A nanobody against a DUF3081 domain-containing protein from Alteromonadales

The binder covers a surface formed by a helix, nearby strands and the loops around them. This patch of the target, a DUF3081 domain-containing protein from Alteromonadales, mixes hydrophobic and polar side chains. Every structure and outcome here is a computed prediction, not an assay result.

The target sequence is MKNQLDVSGLLAAFNKISQYGQRTESGYKLDGIEASSDFDGYTVYLSDGVSQLTVFFHNKYQLDTPDNAASERLLNKLTYIQTHEY

The starting nanobody is QVQLVESGGGLVQAGGSLRLSCAASGRTFSILGMAWFRQAPGKEREFVAAVTRGGRAAYADSVKGRFTISRDNAKNTVFLQMNSLKPEDTAVYYCAAGFVFLDDIREEYLFYWGQGTQVTVSS

A model of the two together, with the target as the first chain:
């Protein structure tokens, strides 16, 4: 079940977290997801504390997760955040 | 919550200059890339210039060498300096904000758009 969300959807989720979430030392947090980025904004990180998505500027991403269930939890939460009206 | 307001448009003779400003409100200006697009009557909206969050810039071929994009994070503002203007530059100019990847500028990564400012270049 890799790559169910496209880069556009992941960036939209990041945008919502940055807009509505609480500022943290490394970025923003909303609904259990922490969002942060590198200095120029070309690498974006999204994590639920168990799994991490890293979005790269070449329209691709990498998911670091201990198992499929963990990956599904992160992806489902990101889909929820992307579509939810806050 | 992020709002973008363009200003500085107007009527100018060919060969002249204009400086457009885009003022951003909201909490996240410093983490956004910024871009200018333009749309002439009856034409599709086209890319003009973009600047990354860190200040690197790219330009459409039709404006390279004549236009300069810049940003001032302290003022939450992006600028487009337009020199050597031509009648073909006549359009509504839109400021946009989101994620800017200079080798692949995509409107779908730009989540906020201004209402536009008219630039008219007379011959």
């Amino acid at each position: 079940m890799k790559n169910q969300l496209d880069v556009s959807g992941l960036l939209a989720a990041f945008n919502k977290i940055s807009q509505y979430g609480q500022r943290t030392e490394s970025g923003y947090k909303l609904d259990g997801i922490e969002a942060s980025s590198d200095f120029d904004g070309y690498t974006v990180y999204l994590s639920d504390g168990v799994s991490q998505l890293t979005v790269f500027f070449h329209n691709k991403y990498q998911l670091d997760t201990p198992d499929n269930a963990a990956s599904e939890r992160l992806l489902n939460k990101l889909t929820y955040i992307q579509t939810h009206e806050y | 919550q992020v709002q973008l307001v363009e200003s500085g448009g107007g009527l100018v003779q060919a060969g002249g200059s204009l400086r457009l400003s885009c003022a951003a409100s909201g909490r996240t200006f410093s983490i956004l890339g910024m871009a200018w697009f333009r749309q002439a009557p009856g034409k599709e909206r086209e890319f003009v210039a973009a600047v990354t969050r860190g200040g690197r810039a790219a330009y459409a071929d039709s404006v390279k060498g004549r236009f300069t994009i810049s940003r001032d994070n302290a003022k939450n503002t992006v600028f487009l300096q337009m020199n050597s203007l031509k009648p073909e530059d006549t359009a509504v100019y839109y400021c946009a904000a989101g994620f800017v990847f200079l080798d692949d500028i995509r409107e779908e990564y730009l989540f906020y758009w201004g209402q536009g400012t008219q630039v008219t270049v007379s011959s």

Numbering is sequential along each chain and follows no antibody scheme. At the start, the binder's CDR1 loop lies by target Ser18, Gln19 and Tyr28, its CDR2 surrounds target Asp40, and its CDR3 reaches from the target helix to Tyr42 and Phe57. Each mutant is made from the running best and compared with it.

The first mutant has glycine in place of Phe29, a CDR1 residue with no steady target contact. Predicted binding is stronger, and this becomes the running best. Gly29 only grazes target Tyr28, but binder Ser30 gains a hydrogen bond to target Ser18 and binder Arg27 a backbone hydrogen bond to target Gln19, while some other contacts lapse. Glycine's flexibility probably lets the loop settle differently.

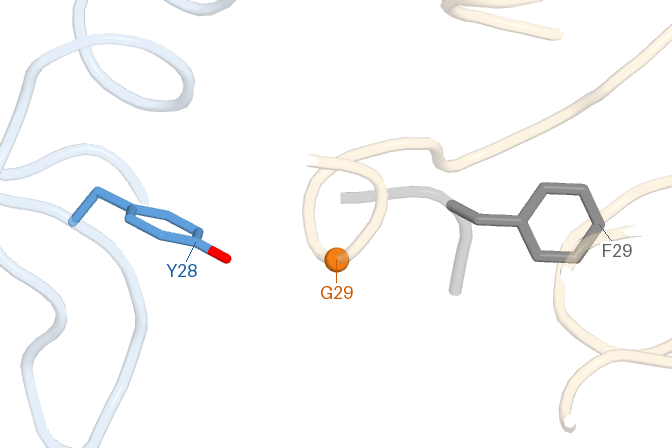
Glycine in place of Phe29 near target Tyr28, with the old binder overlaid on the new pose and, as in all close-ups, the old side chain gray, the new residue orange and target residues blue. In every panel, a dashed line is a polar contact in that particular model; the discussion ignores those that don't recur across predictions.

Next comes leucine in place of Phe111, a CDR3 residue resting against Leu11, Ala12 and Asn15 of the target helix. The mutation is predicted to be deleterious. Leu111 keeps only the Asn15 contact, suggesting that it cannot cover the helix as a broad ring does.

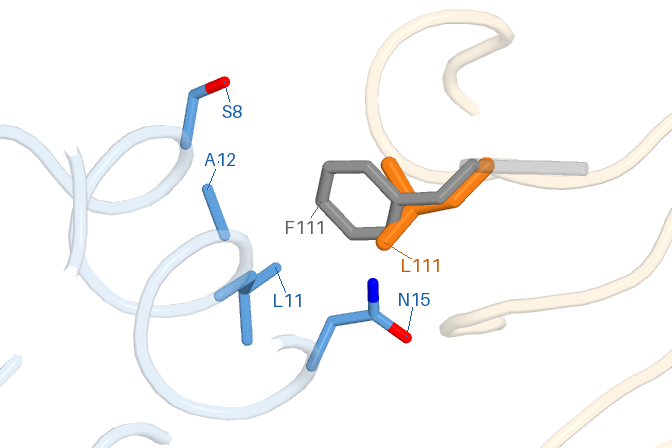
Leucine in place of Phe111, with target Ser8, Leu11, Ala12 and Asn15.

Another CDR3 mutant has tyrosine in place of Asp104, which just brushes target Asn59. The change is predicted to be neutral. Tyr104 lies against target His58 and Asn59, but binder Asp103 loses contact with target Phe57, so gain and loss may cancel.

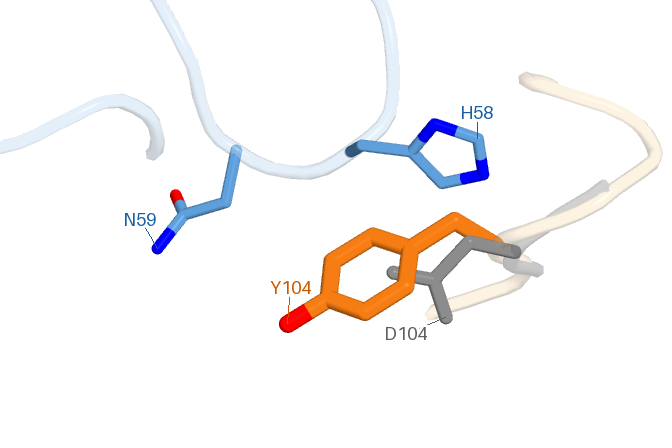
Tyrosine in place of Asp104, with target His58 and Asn59.

Phenylalanine goes in place of Tyr109, a CDR3 residue that touches target Val7, Ser8 and Leu11 and hydrogen-bonds to target Asn59. Predicted binding is about the same. The ring keeps its helix contacts while the hydrogen bond disappears with the hydroxyl, so that bond seems to contribute little.

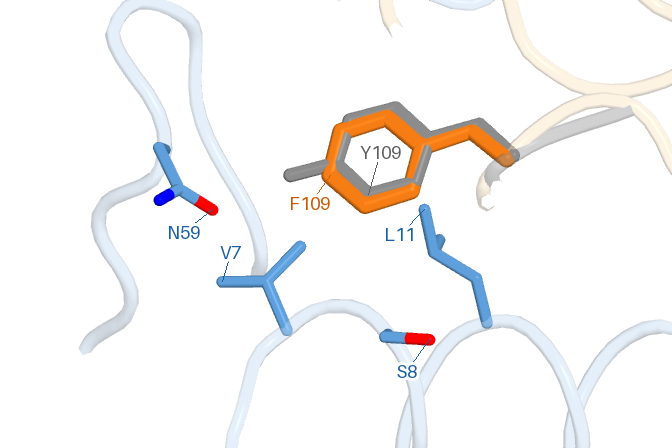
Phenylalanine in place of Tyr109, with target Val7, Ser8, Leu11 and Asn59.

The next mutation puts tyrosine in place of Leu102, which leans on target Tyr42 from CDR3. This mutant comes out far behind in the prediction. No reliable binding arrangement emerges, so there are no new contacts to interpret. The larger, stiffer side chain may disturb the loop's fit.

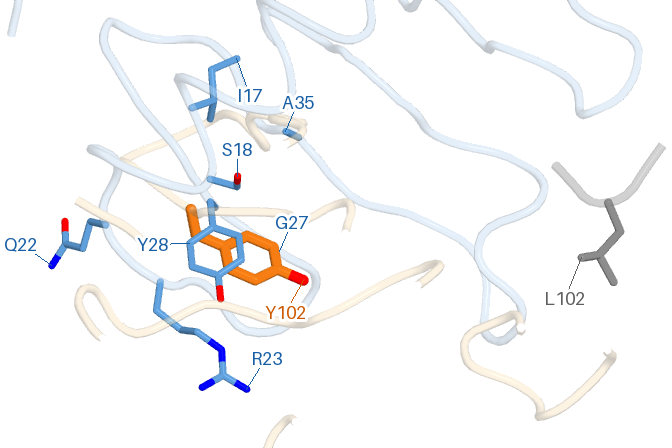
Tyrosine in place of Leu102, overlaid on the earlier design's pose, with target residues including Ile17, Ser18 and Tyr28.

Phenylalanine is tried in place of Asp104, at the edge of target Asn59. The prediction hardly moves. Phe104 rests against that asparagine, and binder Asp103 again leaves target Phe57. As with tyrosine, a ring here seems merely to trade contacts.

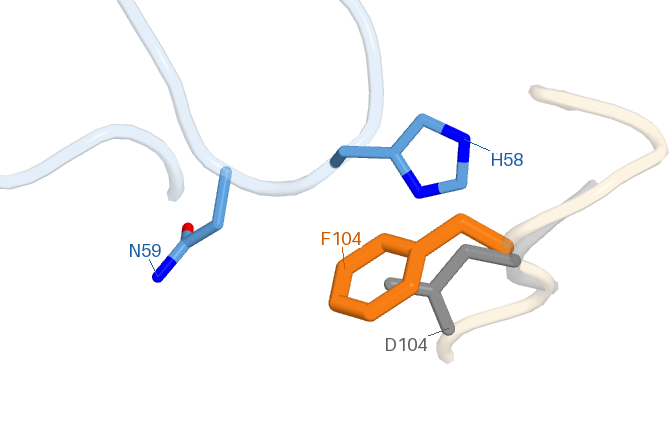
Phenylalanine in place of Asp104, with target His58 and Asn59.

Asparagine in place of Asp104 removes the charge from this glancing contact with target Asn59 while preserving its shape. The effect is computed to be neutral. Asn104 touches the target just as lightly, which suggests the negative charge neither helps nor hinders.

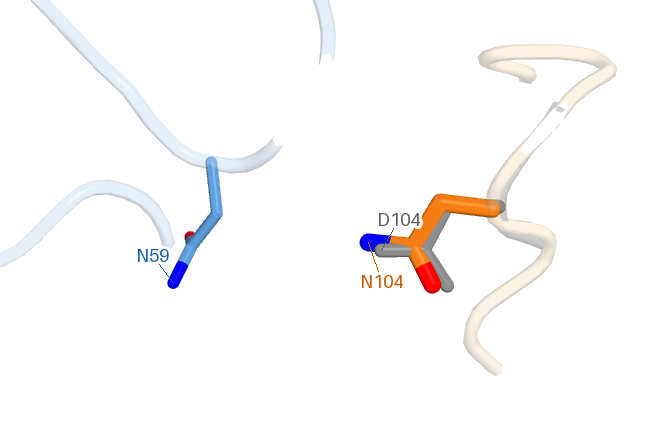
Asparagine in place of Asp104, with target Asn59.

Elsewhere in CDR3, tyrosine goes in place of Phe99, which sits against the hydrophobic target residues Leu11, Phe14 and Val44. The mutant comes out level in the prediction. Tyr99 keeps Leu11 and Val44, gives up Phe14, and meets target Tyr42, hydrogen-bonding to its backbone. Finding a partner may offset the cost of bringing a hydroxyl into nonpolar surroundings.

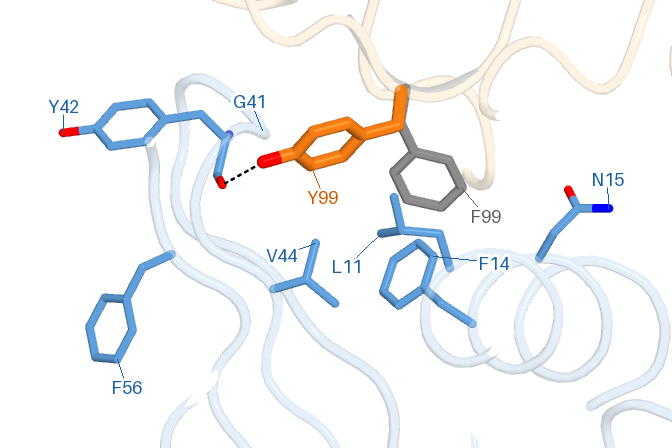
Tyrosine in place of Phe99, with target residues including Leu11, Phe14, Tyr42 and Val44.

Serine in place of Asp104 shortens the side chain that skims target Asn59. Predicted binding is essentially unchanged. Ser104 makes no lasting target contact, so the interface appears not to depend on this side chain.

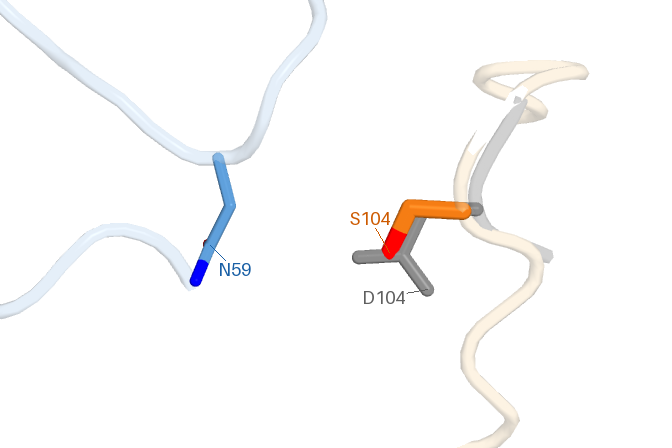
Serine in place of Asp104, with target Asn59.

The following mutant has isoleucine in place of Phe99, the ring lodged among target Leu11, Phe14 and Val44. It is predicted to be neutral. Ile99 still touches Leu11 and Phe14 but falls short of Val44. Hydrophobic bulk seems sufficient here, even without a ring.

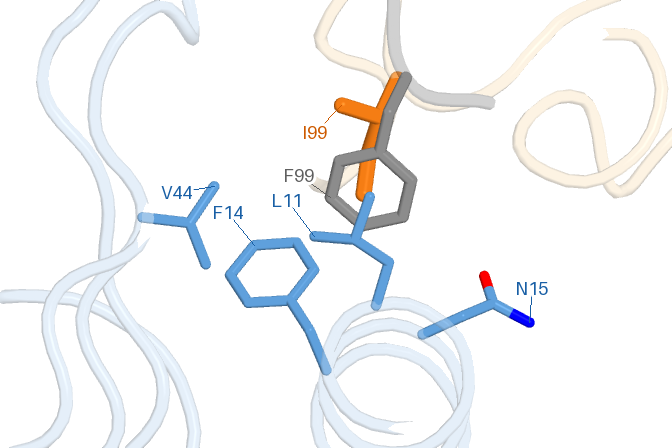
Isoleucine in place of Phe99, with target Leu11, Phe14, Asn15 and Val44.

Isoleucine is also tried in place of Phe111, which spans target Leu11, Ala12 and Asn15. The mutation is predicted to destabilize the complex. Like leucine, isoleucine reaches only Asn15. Hydrophobicity alone is apparently not enough at this position, and the size or flatness of the ring probably matters.

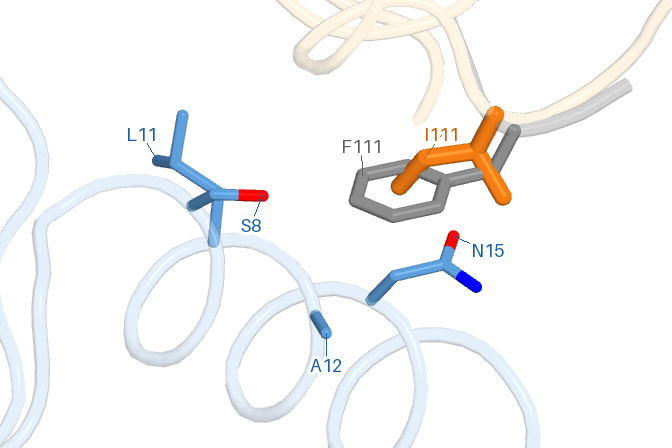
Isoleucine in place of Phe111, with target Ser8, Leu11, Ala12 and Asn15.

Arginine goes in place of Tyr109, which contacts target Val7, Ser8, Leu11 and Asn59. The computed result is about even. Arg109 loses Val7, stays against Ser8 and Leu11, and hydrogen-bonds to Ser8 and Asn59. Its long carbon chain probably stands in for part of the ring while its tip finds polar partners.

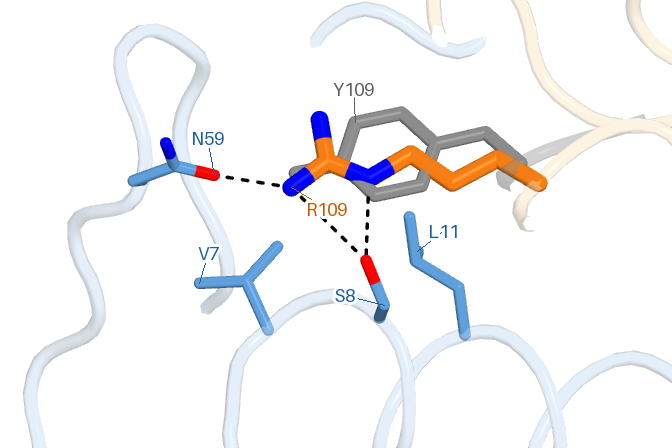
Arginine in place of Tyr109, with target Val7, Ser8, Leu11 and Asn59.

In CDR2, tryptophan goes in place of Arg56, which lies against target Tyr42 and hydrogen-bonds to it. Predicted binding is weaker. Trp56 preserves both interactions, so they do not explain the drop, though binder Phe101 loses contact with Tyr42 and binder Asp103 with target Phe57. The bulky ring may unsettle CDR3. Losing the positive charge may also matter, since Arg56 forms a salt bridge with target Asp40 in the starting design.

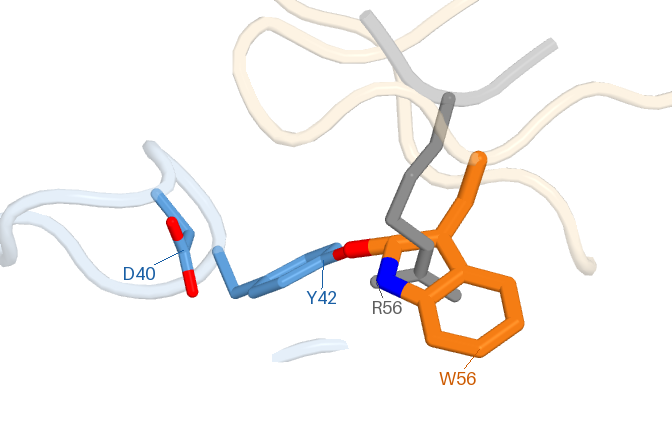
Tryptophan in place of Arg56, with target Asp40 and Tyr42.

Glycine in place of Asp103 removes a CDR3 side chain that rests on target Phe57. The mutant comes out neither ahead nor behind in the prediction. Gly103 makes only faint contact with target Phe57 and His58, so the aspartate's packing is probably worth little.

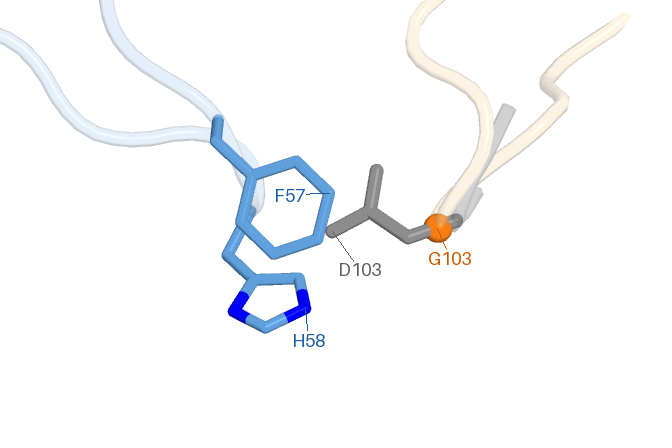
Glycine in place of Asp103, with target Phe57 and His58.

Next is aspartate in place of Phe99, facing target Leu11, Phe14 and Val44. The change is computed to be highly unfavorable, and the binder can no longer be placed with confidence. Tyrosine and isoleucine both supply nonpolar surface here, whereas aspartate would likely strip water from a charge without giving it a partner.

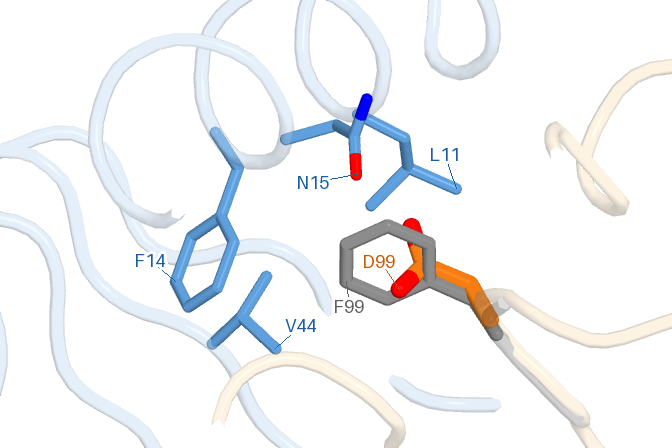
Aspartate in place of Phe99, overlaid on the earlier design's pose, with target Leu11, Phe14, Asn15 and Val44.

At the end of CDR3, glutamine goes in place of Tyr112, which touches target Asn15 and Gln19 and hydrogen-bonds to Asn15. The mutation is predicted to be beneficial and joins Gly29 in the running best. Gln112 keeps only the hydrogen bond. Binder Val2 gains a backbone hydrogen bond to target Gln19, and CDR1 rearranges its bonds to the helix. Removing the ring may let the binder's N-terminus approach more closely.

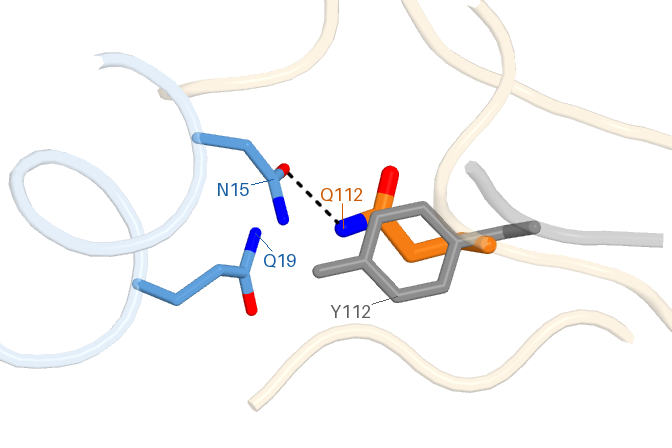
Glutamine in place of Tyr112, with target Asn15 and Gln19.

The next mutant has tyrosine in place of Phe111, over target Leu11, Ala12 and Asn15. It comes out ahead in the prediction and becomes the running best. Tyr111 gives up Leu11 but stays against Ala12 and Asn15 and hydrogen-bonds to the backbone of Ala12, while binder Gln112 loses its bond to Asn15. Both rings reach Ala12, which leucine and isoleucine miss, and the added hydrogen bond is the likely source of the gain.

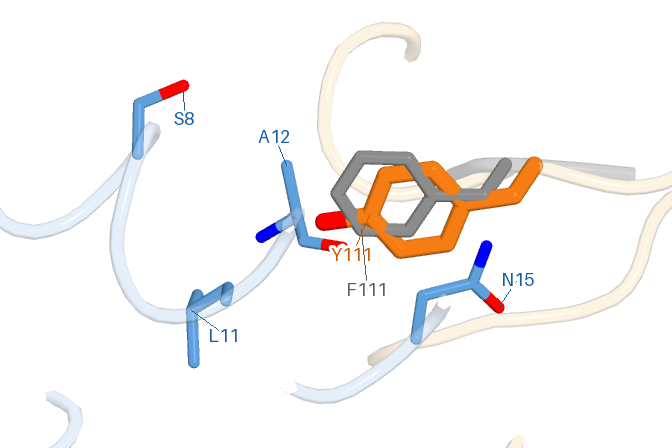
Tyrosine in place of Phe111, with target Ser8, Leu11, Ala12 and Asn15.

In CDR1, isoleucine goes in place of Leu32, which touches target Gly41. Predicted binding stays much as it was. Ile32 keeps that contact and also reaches target Phe14 and Asp40. The two side chains have the same size and probably fill the space about equally well, a reminder that more contacts need not mean a better design.

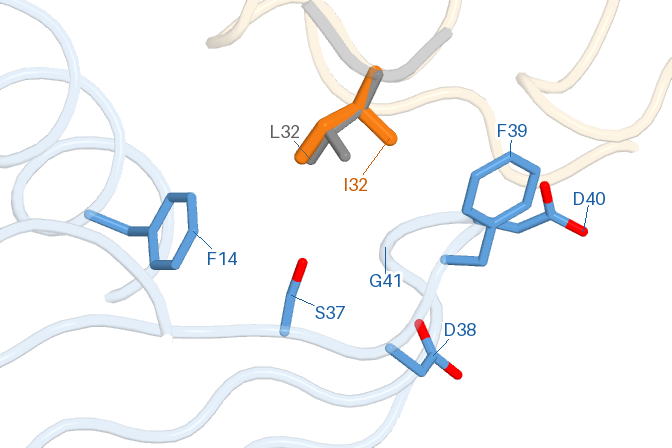
Isoleucine in place of Leu32, with target Phe14 and Ser37 through Gly41.

Tyrosine is tried in place of Asp103, beside target Phe57. Predicted binding is much weaker. Tyr103 still lies against Phe57, but binder Leu102 loses a backbone hydrogen bond to target Tyr42 and binder Phe99 leaves target Gly41. These losses hardly explain so large a drop, since the same hydrogen bond also lapses with the Gly29 mutation. Given that glycine is tolerated here, a bulky ring may strain the loop.

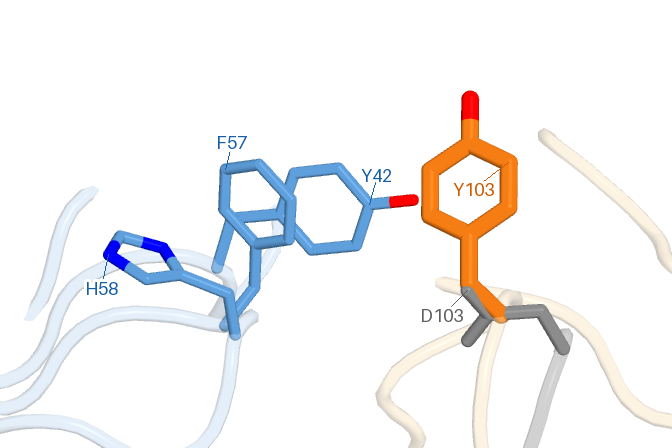
Tyrosine in place of Asp103, with target Tyr42, Phe57 and His58.

The best design overall carries glycine in place of Phe29, tyrosine in place of Phe111 and glutamine in place of Tyr112. It comes out far ahead of the starting nanobody in the prediction, and its interface is modelled with confidence.

Its sequence is QVQLVESGGGLVQAGGSLRLSCAASGRTGSILGMAWFRQAPGKEREFVAAVTRGGRAAYADSVKGRFTISRDNAKNTVFLQMNSLKPEDTAVYYCAAGFVFLDDIREEYLYQWGQGTQVTVSS

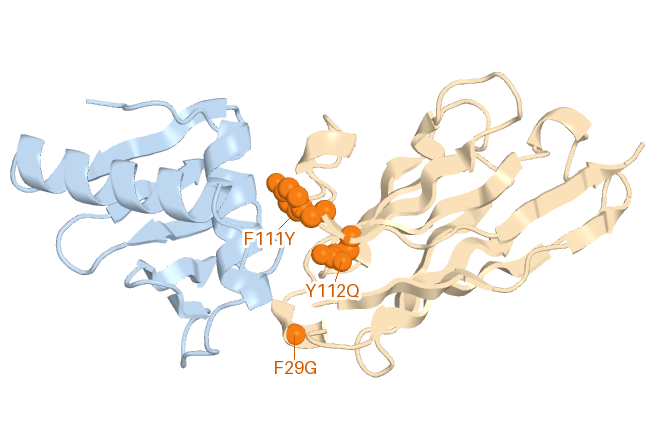
The whole final complex, with the target pale blue, the binder pale orange and the side chains that differ from the start as orange spheres.

The predictions favor a binder that covers the target's hydrophobic patch and makes hydrogen bonds around its rim. Binder position 99 needs nonpolar bulk against target Leu11 and Phe14, which phenylalanine, tyrosine or isoleucine can supply. Position 111 favors an aromatic ring over target Ala12 and Asn15, preferably tyrosine, which can bond to the helix backbone. Arginine is preferred to tryptophan at binder position 56, and in the final model it pairs with target Asp40. Binder Phe101, against target Leu11, Tyr42 and Phe57, and binder Arg27, at the end of the helix, also form part of the interface, though neither is tested.

Near target Gln19 and Tyr28, the predictions favor less bulk, with glycine at binder position 29 and glutamine at 112, probably because both let neighboring residues sit better. Binder position 104 accepts every replacement tried, position 109 accepts phenylalanine or arginine, and position 32 takes leucine or isoleucine. What the predictions advise against in the binder is aspartate at 99, leucine or isoleucine at 111, tryptophan at 56, and tyrosine at 102 or 103, where CDR3 meets target Tyr42 and Phe57.